# Reshaping a nanobody against a Flavobacteriaceae plasmid stabilization protein

The surface this nanobody covers combines a helix near the start of the target chain, several neighbouring strands and a helical stretch near the end, offering both charged and hydrophobic side chains. The target is a plasmid stabilization system protein from Flavobacteriaceae, possibly just one domain of it. All structures and effects on binding here are computational calls, based on how a structure prediction model judges the interface, and none is measured.

Target sequence: MEIIWTRSARLTYIEVLENLKKRWTKKEMKNFNNLTNQLLEKIKNKQVTHPFANDKIGIRKGIVHKNVSLFYQEDRVNNKIYLVTFFNNRMNPKSLKKLLK

Starting nanobody: QVQLQESGGGLVQAGGSLRLSCAASGRTGIPNAMGWFRQAPGKEREFVAAVNWDGGSTYYADSVKGRFTISRDNAKNTVFLQMNSLKPEDTAVYYCAGSILYRLSPRASAYAYWGKGTQVTVSS

In silico complex, binder last:
């Protein structure tokens, strides 16, 4: 399957990294990047099936790290995984709250 | 946050055309998709059209297919709805909406951001 970084996922990933950088060492940041890549490889290779956060719109939630989640959509017909957004519990969740109610 | 402002509504004769615009401001990179919904008095809000920012893929309600065209200008963070061959039944308040979802959805529940609406009136 092909991983597609949406515009929101790219923006929110950078925002999560910038927020974590305020509190974390370079080593912790490198570990976070490694955990992210490991999760994406498992999703890409179908080695994990994450639960739906909202079944009606087909969005799944994976845990990258404590307090950081990845939301993604699967398109099985076209063999694609769309990374929708990264969510950090310490950041403002308003857009995601509205979607995931 | 993301703010959406519609413009371009008004009164037009049946068979005529209008072009609606929706300007996004604030955190404009957060939505992956934009759409248009409409609501006539006493009716439920209905889906009209949607577009991806990245890929430009589109999706239309059957009732507007062939008459309406959705497009976007990524540089201006603006979405357009070109409405041709207008009919009295197209009379409604038109709302711009934004979604974090990449796959286009006709469901209002998939959209987290909403404009205040612009009135379109099509006279016989």
């Amino acid at each position: 399957m092909e991983i597609i970084w949406t515009r929101s996922a790219r923006l929110t990933y950078i925002e999560v990294l910038e927020n974590l950088k305020k509190r974390w060492t370079k080593k912790e940041m490198k570990n976070f990047n490694n955990l992210t890549n490991q999760l994406l490889e498992k999703i890409k290779n179908k080695q994990v099936t994450h639960p739906f956060a909202n079944d009606k719109i087909g969005i799944r939630k994976g845990i990258v790290h404590k307090n950081v989640s990845l939301f993604y959509q699967e398109d099985r017909v076209n063999n694609k995984i769309y990374l929708v957004t990264f969510f950090n519990n310490r950041m403002n969740p308003k857009s995601l709250k509205k979607l995931l109610k | 946050q993301v703010q959406l402002q519609e413009s371009g509504g008004g009164l037009v004769q049946a068979g005529g055309s209008l072009r609606l615009s929706c300007a996004a401001s604030g955190r404009t990179g957060i939505p992956n998709a934009m759409g248009w919904f409409r609501q006539a008095p006493g009716k439920e809000r209905e889906f009209v059209a949607a577009v991806n920012w990245d890929g430009g893929s589109t999706y239309y309600a059957d009732s507007v297919k062939g008459r309406f065209t959705i497009s976007r200008d990524n540089a201006k963070n603006t979405v357009f709805l070109q409405m041709n061959s207008l009919k009295p039944e197209d009379t409604a308040v038109y709302y711009c909406a934004g979604s974090i979802l990449y796959r286009l959805s006709p469901r209002a529940s998939a959209y987290a951001y909403w404009g205040k609406g612009t009135q379109v009136t099509v006279s016989s």

Residues are numbered sequentially along each chain, without an antibody numbering scheme. Each step makes its swaps in the parent, the best design so far.

1. The nanobody takes phenylalanine in place of Gly29, tyrosine in place of Ile30 and arginine in place of Tyr102. Predicted binding is far weaker, with no reliable pose. In the parent, CDR1's Gly29 and Ile30 lie beside the target's first helix, while CDR3's Tyr102 rests on target Thr6 and Tyr82. Two new rings may crowd the helix, though the effects cannot be separated.

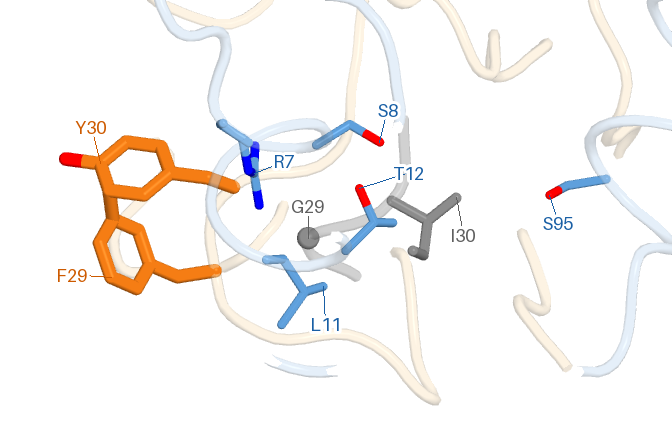
Tyrosine at 30 and phenylalanine at 29, overlaid on the parent's pose near target Arg7, Ser8 and Leu11, with old side chains gray, new ones orange and target residues blue. The close-ups each come from a single predicted structure, whose polar contacts are dashed; a bond that most other predictions lack is treated as absent in the text.

2. Leucine goes in place of Ile30, and proline in place of Leu101 in CDR3. The design ranks far lower and has no trustworthy pose. Ile30 had touched target Leu11, and Leu101 target Ile57 and Gln73. Leucine branches differently from isoleucine, and proline restricts the backbone, so either could unsettle its loop.

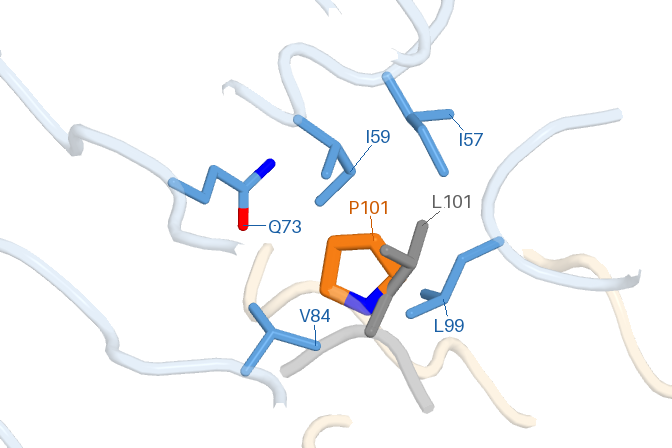
Proline in place of Leu101, near target Ile57, Ile59 and Gln73.

3. This step puts aspartate in place of Trp53, glutamate in place of Tyr102 and phenylalanine in place of Tyr113. The modelled interaction gets much weaker, and placement becomes uncertain. CDR2's Trp53 had lain against target Arg7, a common pairing of ring and cation, and CDR3's Tyr113 had hydrogen-bonded to target Ser95. The new acids offer little packing surface, and phenylalanine lacks a hydroxyl.

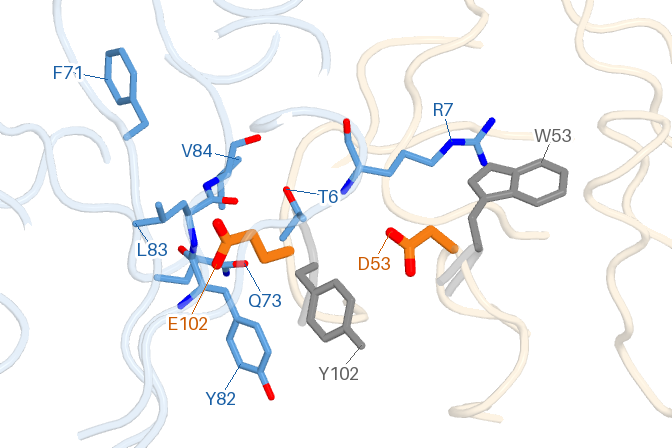
Glutamate at 102 and aspartate at 53, overlaid on the parent's pose near target Thr6, Arg7 and Tyr82.

4. Next come tyrosine in place of Ile30, glycine in place of Asp54 and alanine in place of Arg103. They are predicted to be strongly deleterious, leaving no dependable pose. In the parent, CDR2's Asp54 forms a salt bridge with target Arg10, and CDR3's Arg103 hydrogen-bonds to the backbone of target Glu74. Neither glycine nor alanine can supply those side-chain interactions.

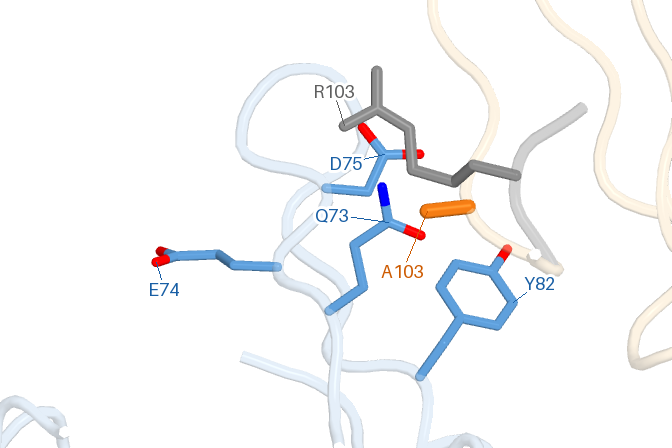
Alanine in place of Arg103, near target Glu74, Asp75 and Tyr82.

5. With serine in place of Asp54 and tyrosine in place of Ala112 in CDR3, predicted binding is weaker. Tyr112 keeps alanine's contact with target Lys98 and adds Ser95. Ser54, however, only grazes target Arg7, losing both the hydrogen bond to its backbone and the salt bridge to Arg10. The lost charge pair plausibly outweighs the extra packing.

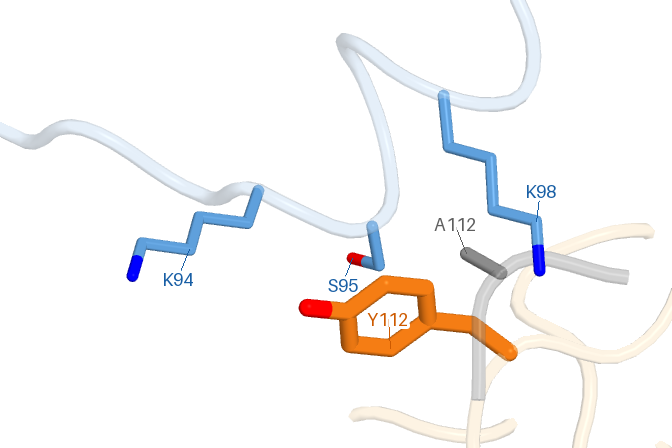
Tyrosine in place of Ala112, near target Lys94, Ser95 and Lys98.

6. The swaps are lysine in place of Arg27, threonine in place of Gly29 and serine in place of Tyr113. The result ranks lower. CDR1's Lys27 stays positive but scarcely reaches target Glu15, arginine's salt-bridge partner. Thr29 merely brushes target Ser95, and Ser113 loses tyrosine's hold on that residue. Shorter reach at 27 and 113 may explain the drop.

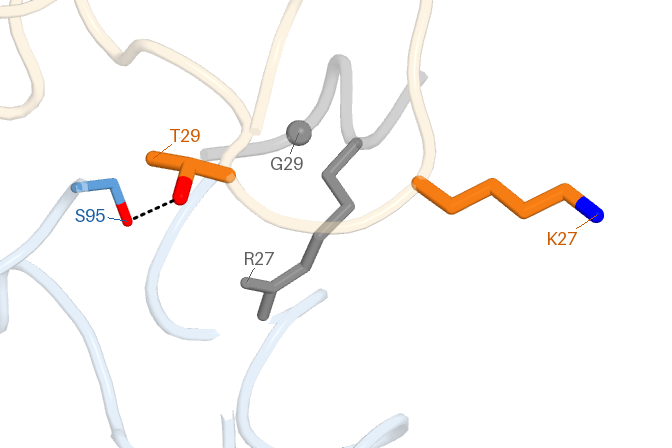
Threonine at 29 and lysine at 27, with the parent overlaid on the new pose and target Ser95 drawn.

7. Here we have threonine in place of Ile30, phenylalanine in place of Tyr102 and leucine in place of Tyr113. Together they are predicted to weaken binding greatly, and no clear pose emerges. Threonine brings a polar group to where isoleucine met target Leu11, and leucine cannot replace the hydrogen bond to target Ser95. Phenylalanine's share is unknown.

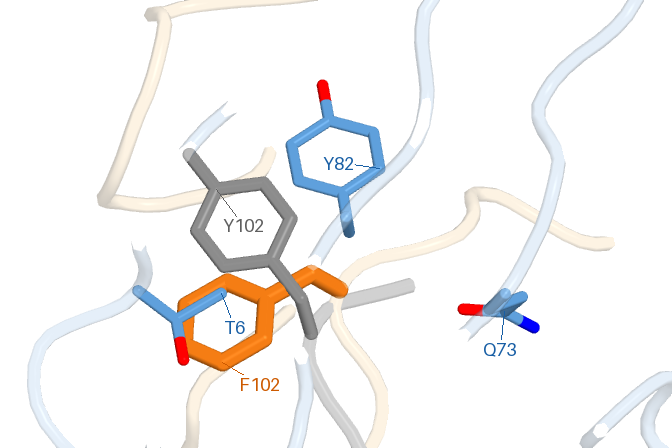
Phenylalanine in place of Tyr102, near target Thr6, Gln73 and Tyr82.

8. Valine in place of Ile30 is paired with threonine in place of Ala112. The design ranks far lower, without a convincing pose. The old contacts, with target Ser8 and Leu11 at position 30 and Lys98 at 112, do not readily explain so large an effect from such modest swaps.

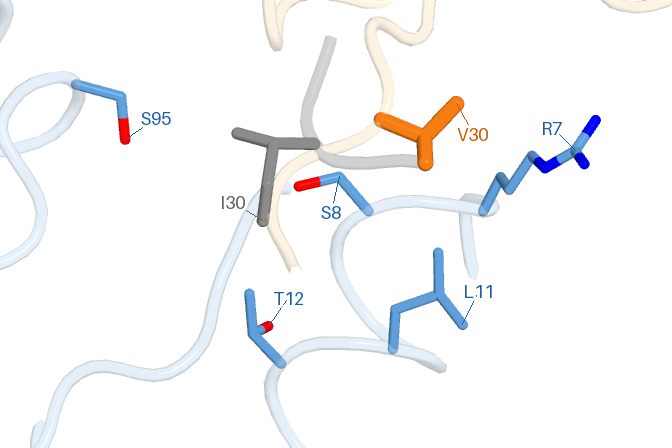
Valine in place of Ile30, near target Ser8, Leu11 and Thr12.

9. The nanobody gets phenylalanine in place of Gly29 and alanine in place of Arg103. Predicted binding is much weaker, and the pose is unresolved. Glycine had sat lightly against the target's first helix, where a ring may not fit. Alanine also removes the long side chain that lay on target Tyr82.

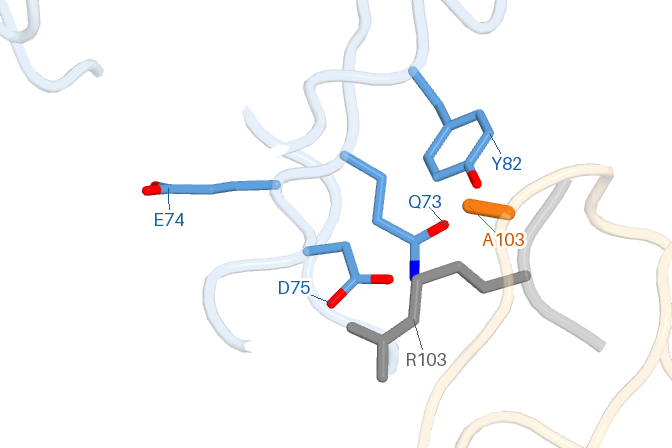
Alanine in place of Arg103, beside target Gln73, Glu74 and Tyr82.

10. This step uses histidine in place of Gly29, tryptophan in place of Ile100 and isoleucine in place of Tyr102. The modelled interaction gets far weaker, with no credible placement. CDR3's Ile100 had nestled against target Val84 and Leu99. Tryptophan is hydrophobic too, but may be too large there, and the other swaps could also contribute.

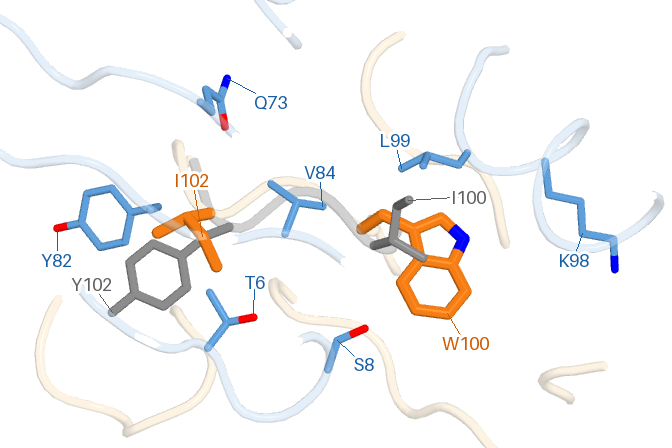
Tryptophan at 100 and isoleucine at 102, near target Tyr82, Val84 and Leu99.

11. Arginine goes in place of Thr28 in CDR1, glutamine in place of Ile30 and methionine in place of Tyr102. The combination is predicted to be highly deleterious, and its pose is uncertain. The backbones of Thr28 and Ile30 had hydrogen-bonded to target Arg7 and Ser8, respectively. Extra positive charge near Arg7, or polarity at 30, could disturb that arrangement. Methionine cannot be judged separately.

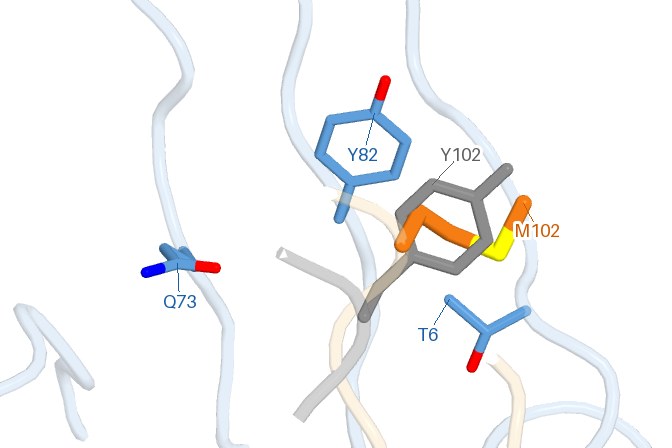
Methionine in place of Tyr102, near target Thr6, Gln73 and Tyr82.

12. With tyrosine in place of Ile30, asparagine in place of Asp54 and alanine in place of Arg103, the design ranks far lower and yields no reliable pose. Asparagine keeps aspartate's shape but lacks the charge that paired with target Arg10. Step 4 shares the other two swaps, so asparagine offers no rescue over glycine.

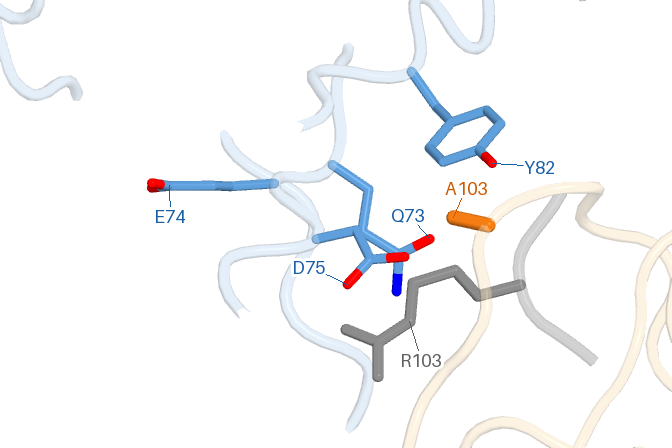
Alanine in place of Arg103, with target Gln73, Glu74, Asp75 and Tyr82.

13. Aspartate in place of Arg27 and glutamate in place of Ala112 are predicted to weaken binding sharply. No settled pose remains. Glutamate might in principle pair with target Lys98, alanine's neighbour, but aspartate turns the salt bridge with target Glu15 into a likely repulsion.

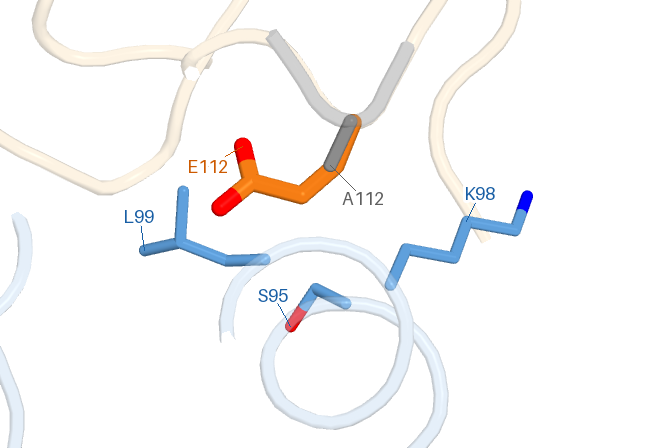
Glutamate at 112, overlaid on the parent's pose near target Ser95, Lys98 and Leu99.

14. The swaps are glycine in place of Asp54, tryptophan in place of Tyr102 and phenylalanine in place of Arg103. Predicted binding is far weaker, and placement is unreliable. The acid facing target Arg10 is gone, as is the side chain that bonded to the backbone of target Glu74. Adjacent bulky rings may also fit poorly around target Tyr82.

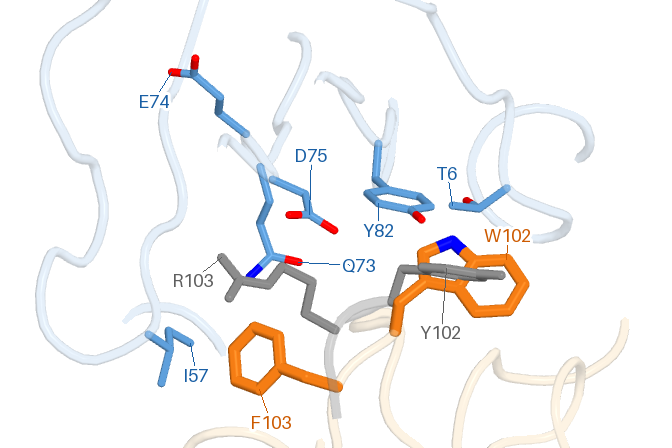
Phenylalanine at 103 and tryptophan at 102, near target Gln73, Glu74 and Tyr82.

15. The nanobody takes serine in place of Gly29, glycine in place of Leu101 and threonine in place of Arg107 in CDR3. The modelled interaction gets stronger. Where glycine hardly touched the helix, Ser29 packs against target Leu11 and hydrogen-bonds to Glu15 and, through its backbone, Ser8. Gly101 gives up most of leucine's contact, and position 107 has no lasting contact before or after. The nanobody's Ile100 now reaches target Ile59, while its Asn32 trades a bond to the backbone of target Arg7 for one to that of Val84. Serine's compact hydroxyl is an appealing explanation, but no swap is isolated. All three carry forward into the new parent.

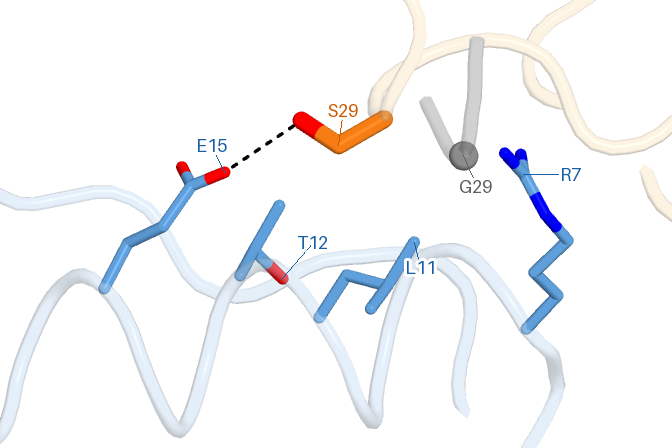
Serine in place of Gly29, near target Arg7, Leu11 and Glu15.

16. Phenylalanine goes in place of Ser29 and tyrosine in place of Ile30. The design ranks far below the new parent, with no dependable pose. Phenylalanine cannot keep serine's bond to target Glu15, and tyrosine may crowd the spot where Ile30 now meets target Leu99.

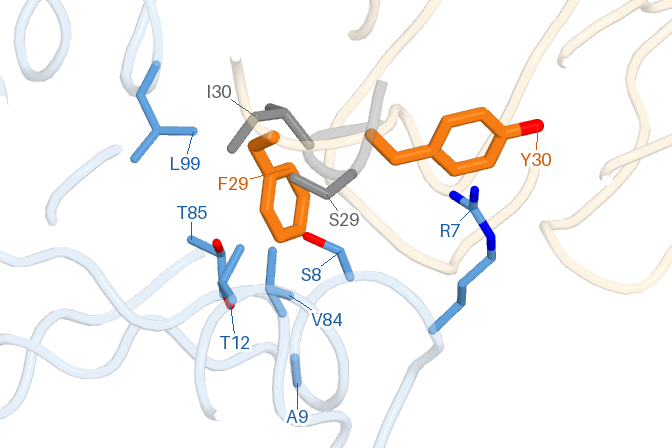
Phenylalanine at 29 and tyrosine at 30, overlaid on the parent's pose near target Ser8, Thr12 and Leu99.

17. Methionine in place of Ser29 comes with asparagine in place of Ile30. Predicted binding is much weaker, and the pose is again unclear. The pair reverses the parent's chemistry, putting a greasy chain near target Glu15 and a polar amide near target Leu99, which probably suits neither.

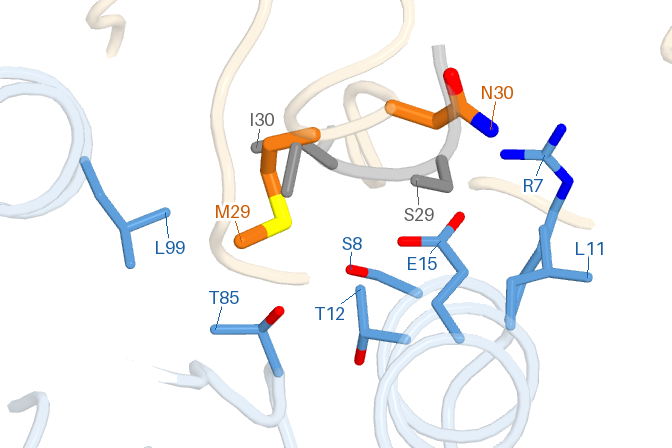
Methionine at 29 and asparagine at 30, overlaid on the parent's pose near target Leu11, Glu15 and Leu99.

18. Serine in place of Tyr102 and glutamine in place of Tyr113 are predicted to be strongly deleterious, with no convincing placement. In this parent, Tyr113 only skims target Lys98 and Leu99, whereas Tyr102 still rests on Thr6 and Tyr82. Serine's short reach is therefore the likelier cause, though that is an inference.

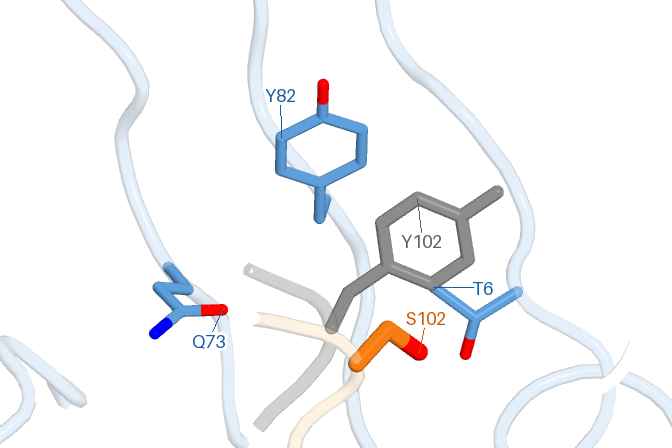
Serine at 102, overlaid on the parent's pose near target Thr6, Gln73 and Tyr82.

19. This step puts tyrosine in place of Ser99 in CDR3 and methionine in place of Tyr102. The pair is predicted to strengthen binding. Tyr99 packs against target Ile57, which serine hardly reached. Met102 keeps the packing on target Thr6 and Tyr82 and the backbone bond to Gln73, so a ring is not required there. The nanobody's Ile100 and Tyr113 gain contact with target Leu96, and its Asn32 regains the bond to the backbone of target Arg7. Broader hydrophobic contact may explain the gain, and both swaps are kept.

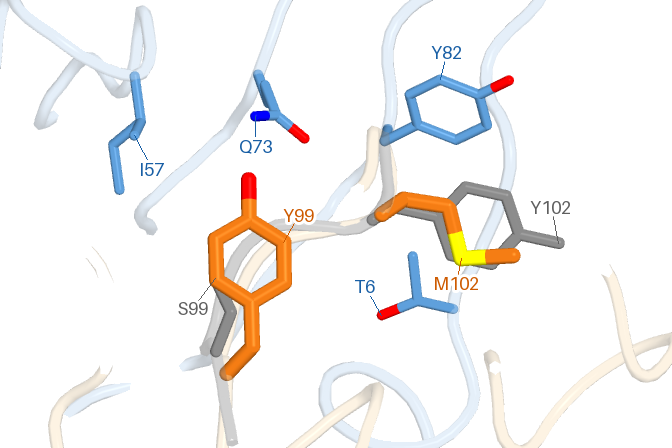
Methionine at 102 and tyrosine at 99, near target Thr6, Ile57, Gln73 and Tyr82.

The design from step 19 is the best overall, ranking far above the start with a confidently predicted interface. It carries Ser29, Tyr99, Gly101, Met102 and Thr107.

Final nanobody: QVQLQESGGGLVQAGGSLRLSCAASGRTSIPNAMGWFRQAPGKEREFVAAVNWDGGSTYYADSVKGRFTISRDNAKNTVFLQMNSLKPEDTAVYYCAGYIGMRLSPTASAYAYWGKGTQVTVSS

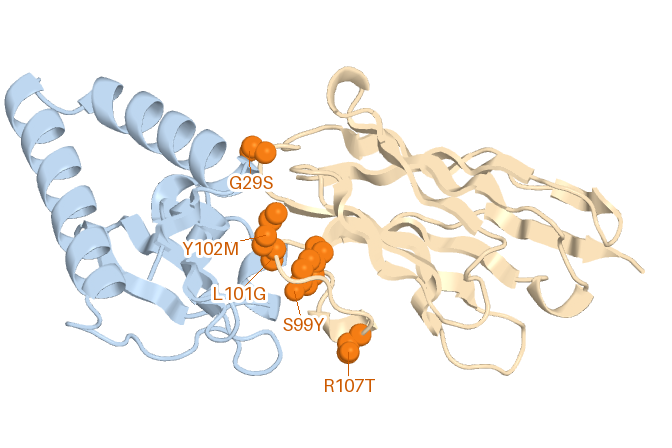
The final complex, with the target pale blue, the nanobody pale orange and side chains that differ from the start as orange spheres.

## What this target wants from a binder

Along the target's first helix, the predictions favor matched charges and close hydrogen bonding. The nanobody's Arg27 pairs with target Glu15, and its Asp54 with target Arg10. CDR1's backbone and Asn32 hold target Arg7 and Ser8, with Trp53 and framework Asn77 also engaging Arg7. Position 29 appears to suit a small polar serine, and position 30 isoleucine.

Over the strands and the late helix, the predictions favor well-fitted hydrophobic side chains from CDR3. Tyr99 covers target Ile57, while Ile100 sits among target Ile59, Val84, Leu96, Leu99 and Leu100. Methionine or tyrosine at 102 rests on target Thr6 and Tyr82, Arg103 lies along target Gln73 and Asp75, and Tyr113 hydrogen-bonds to target Ser95. Position 101 can do without a side chain.

The predictions argue against bulk at 29, replacing Ile30, removing the charges at 27, 54 or 103, proline at 101, and short or charged residues at 102. Every swap came with at least one other, so these are patterns across designs, and the effect of each residue alone remains untested.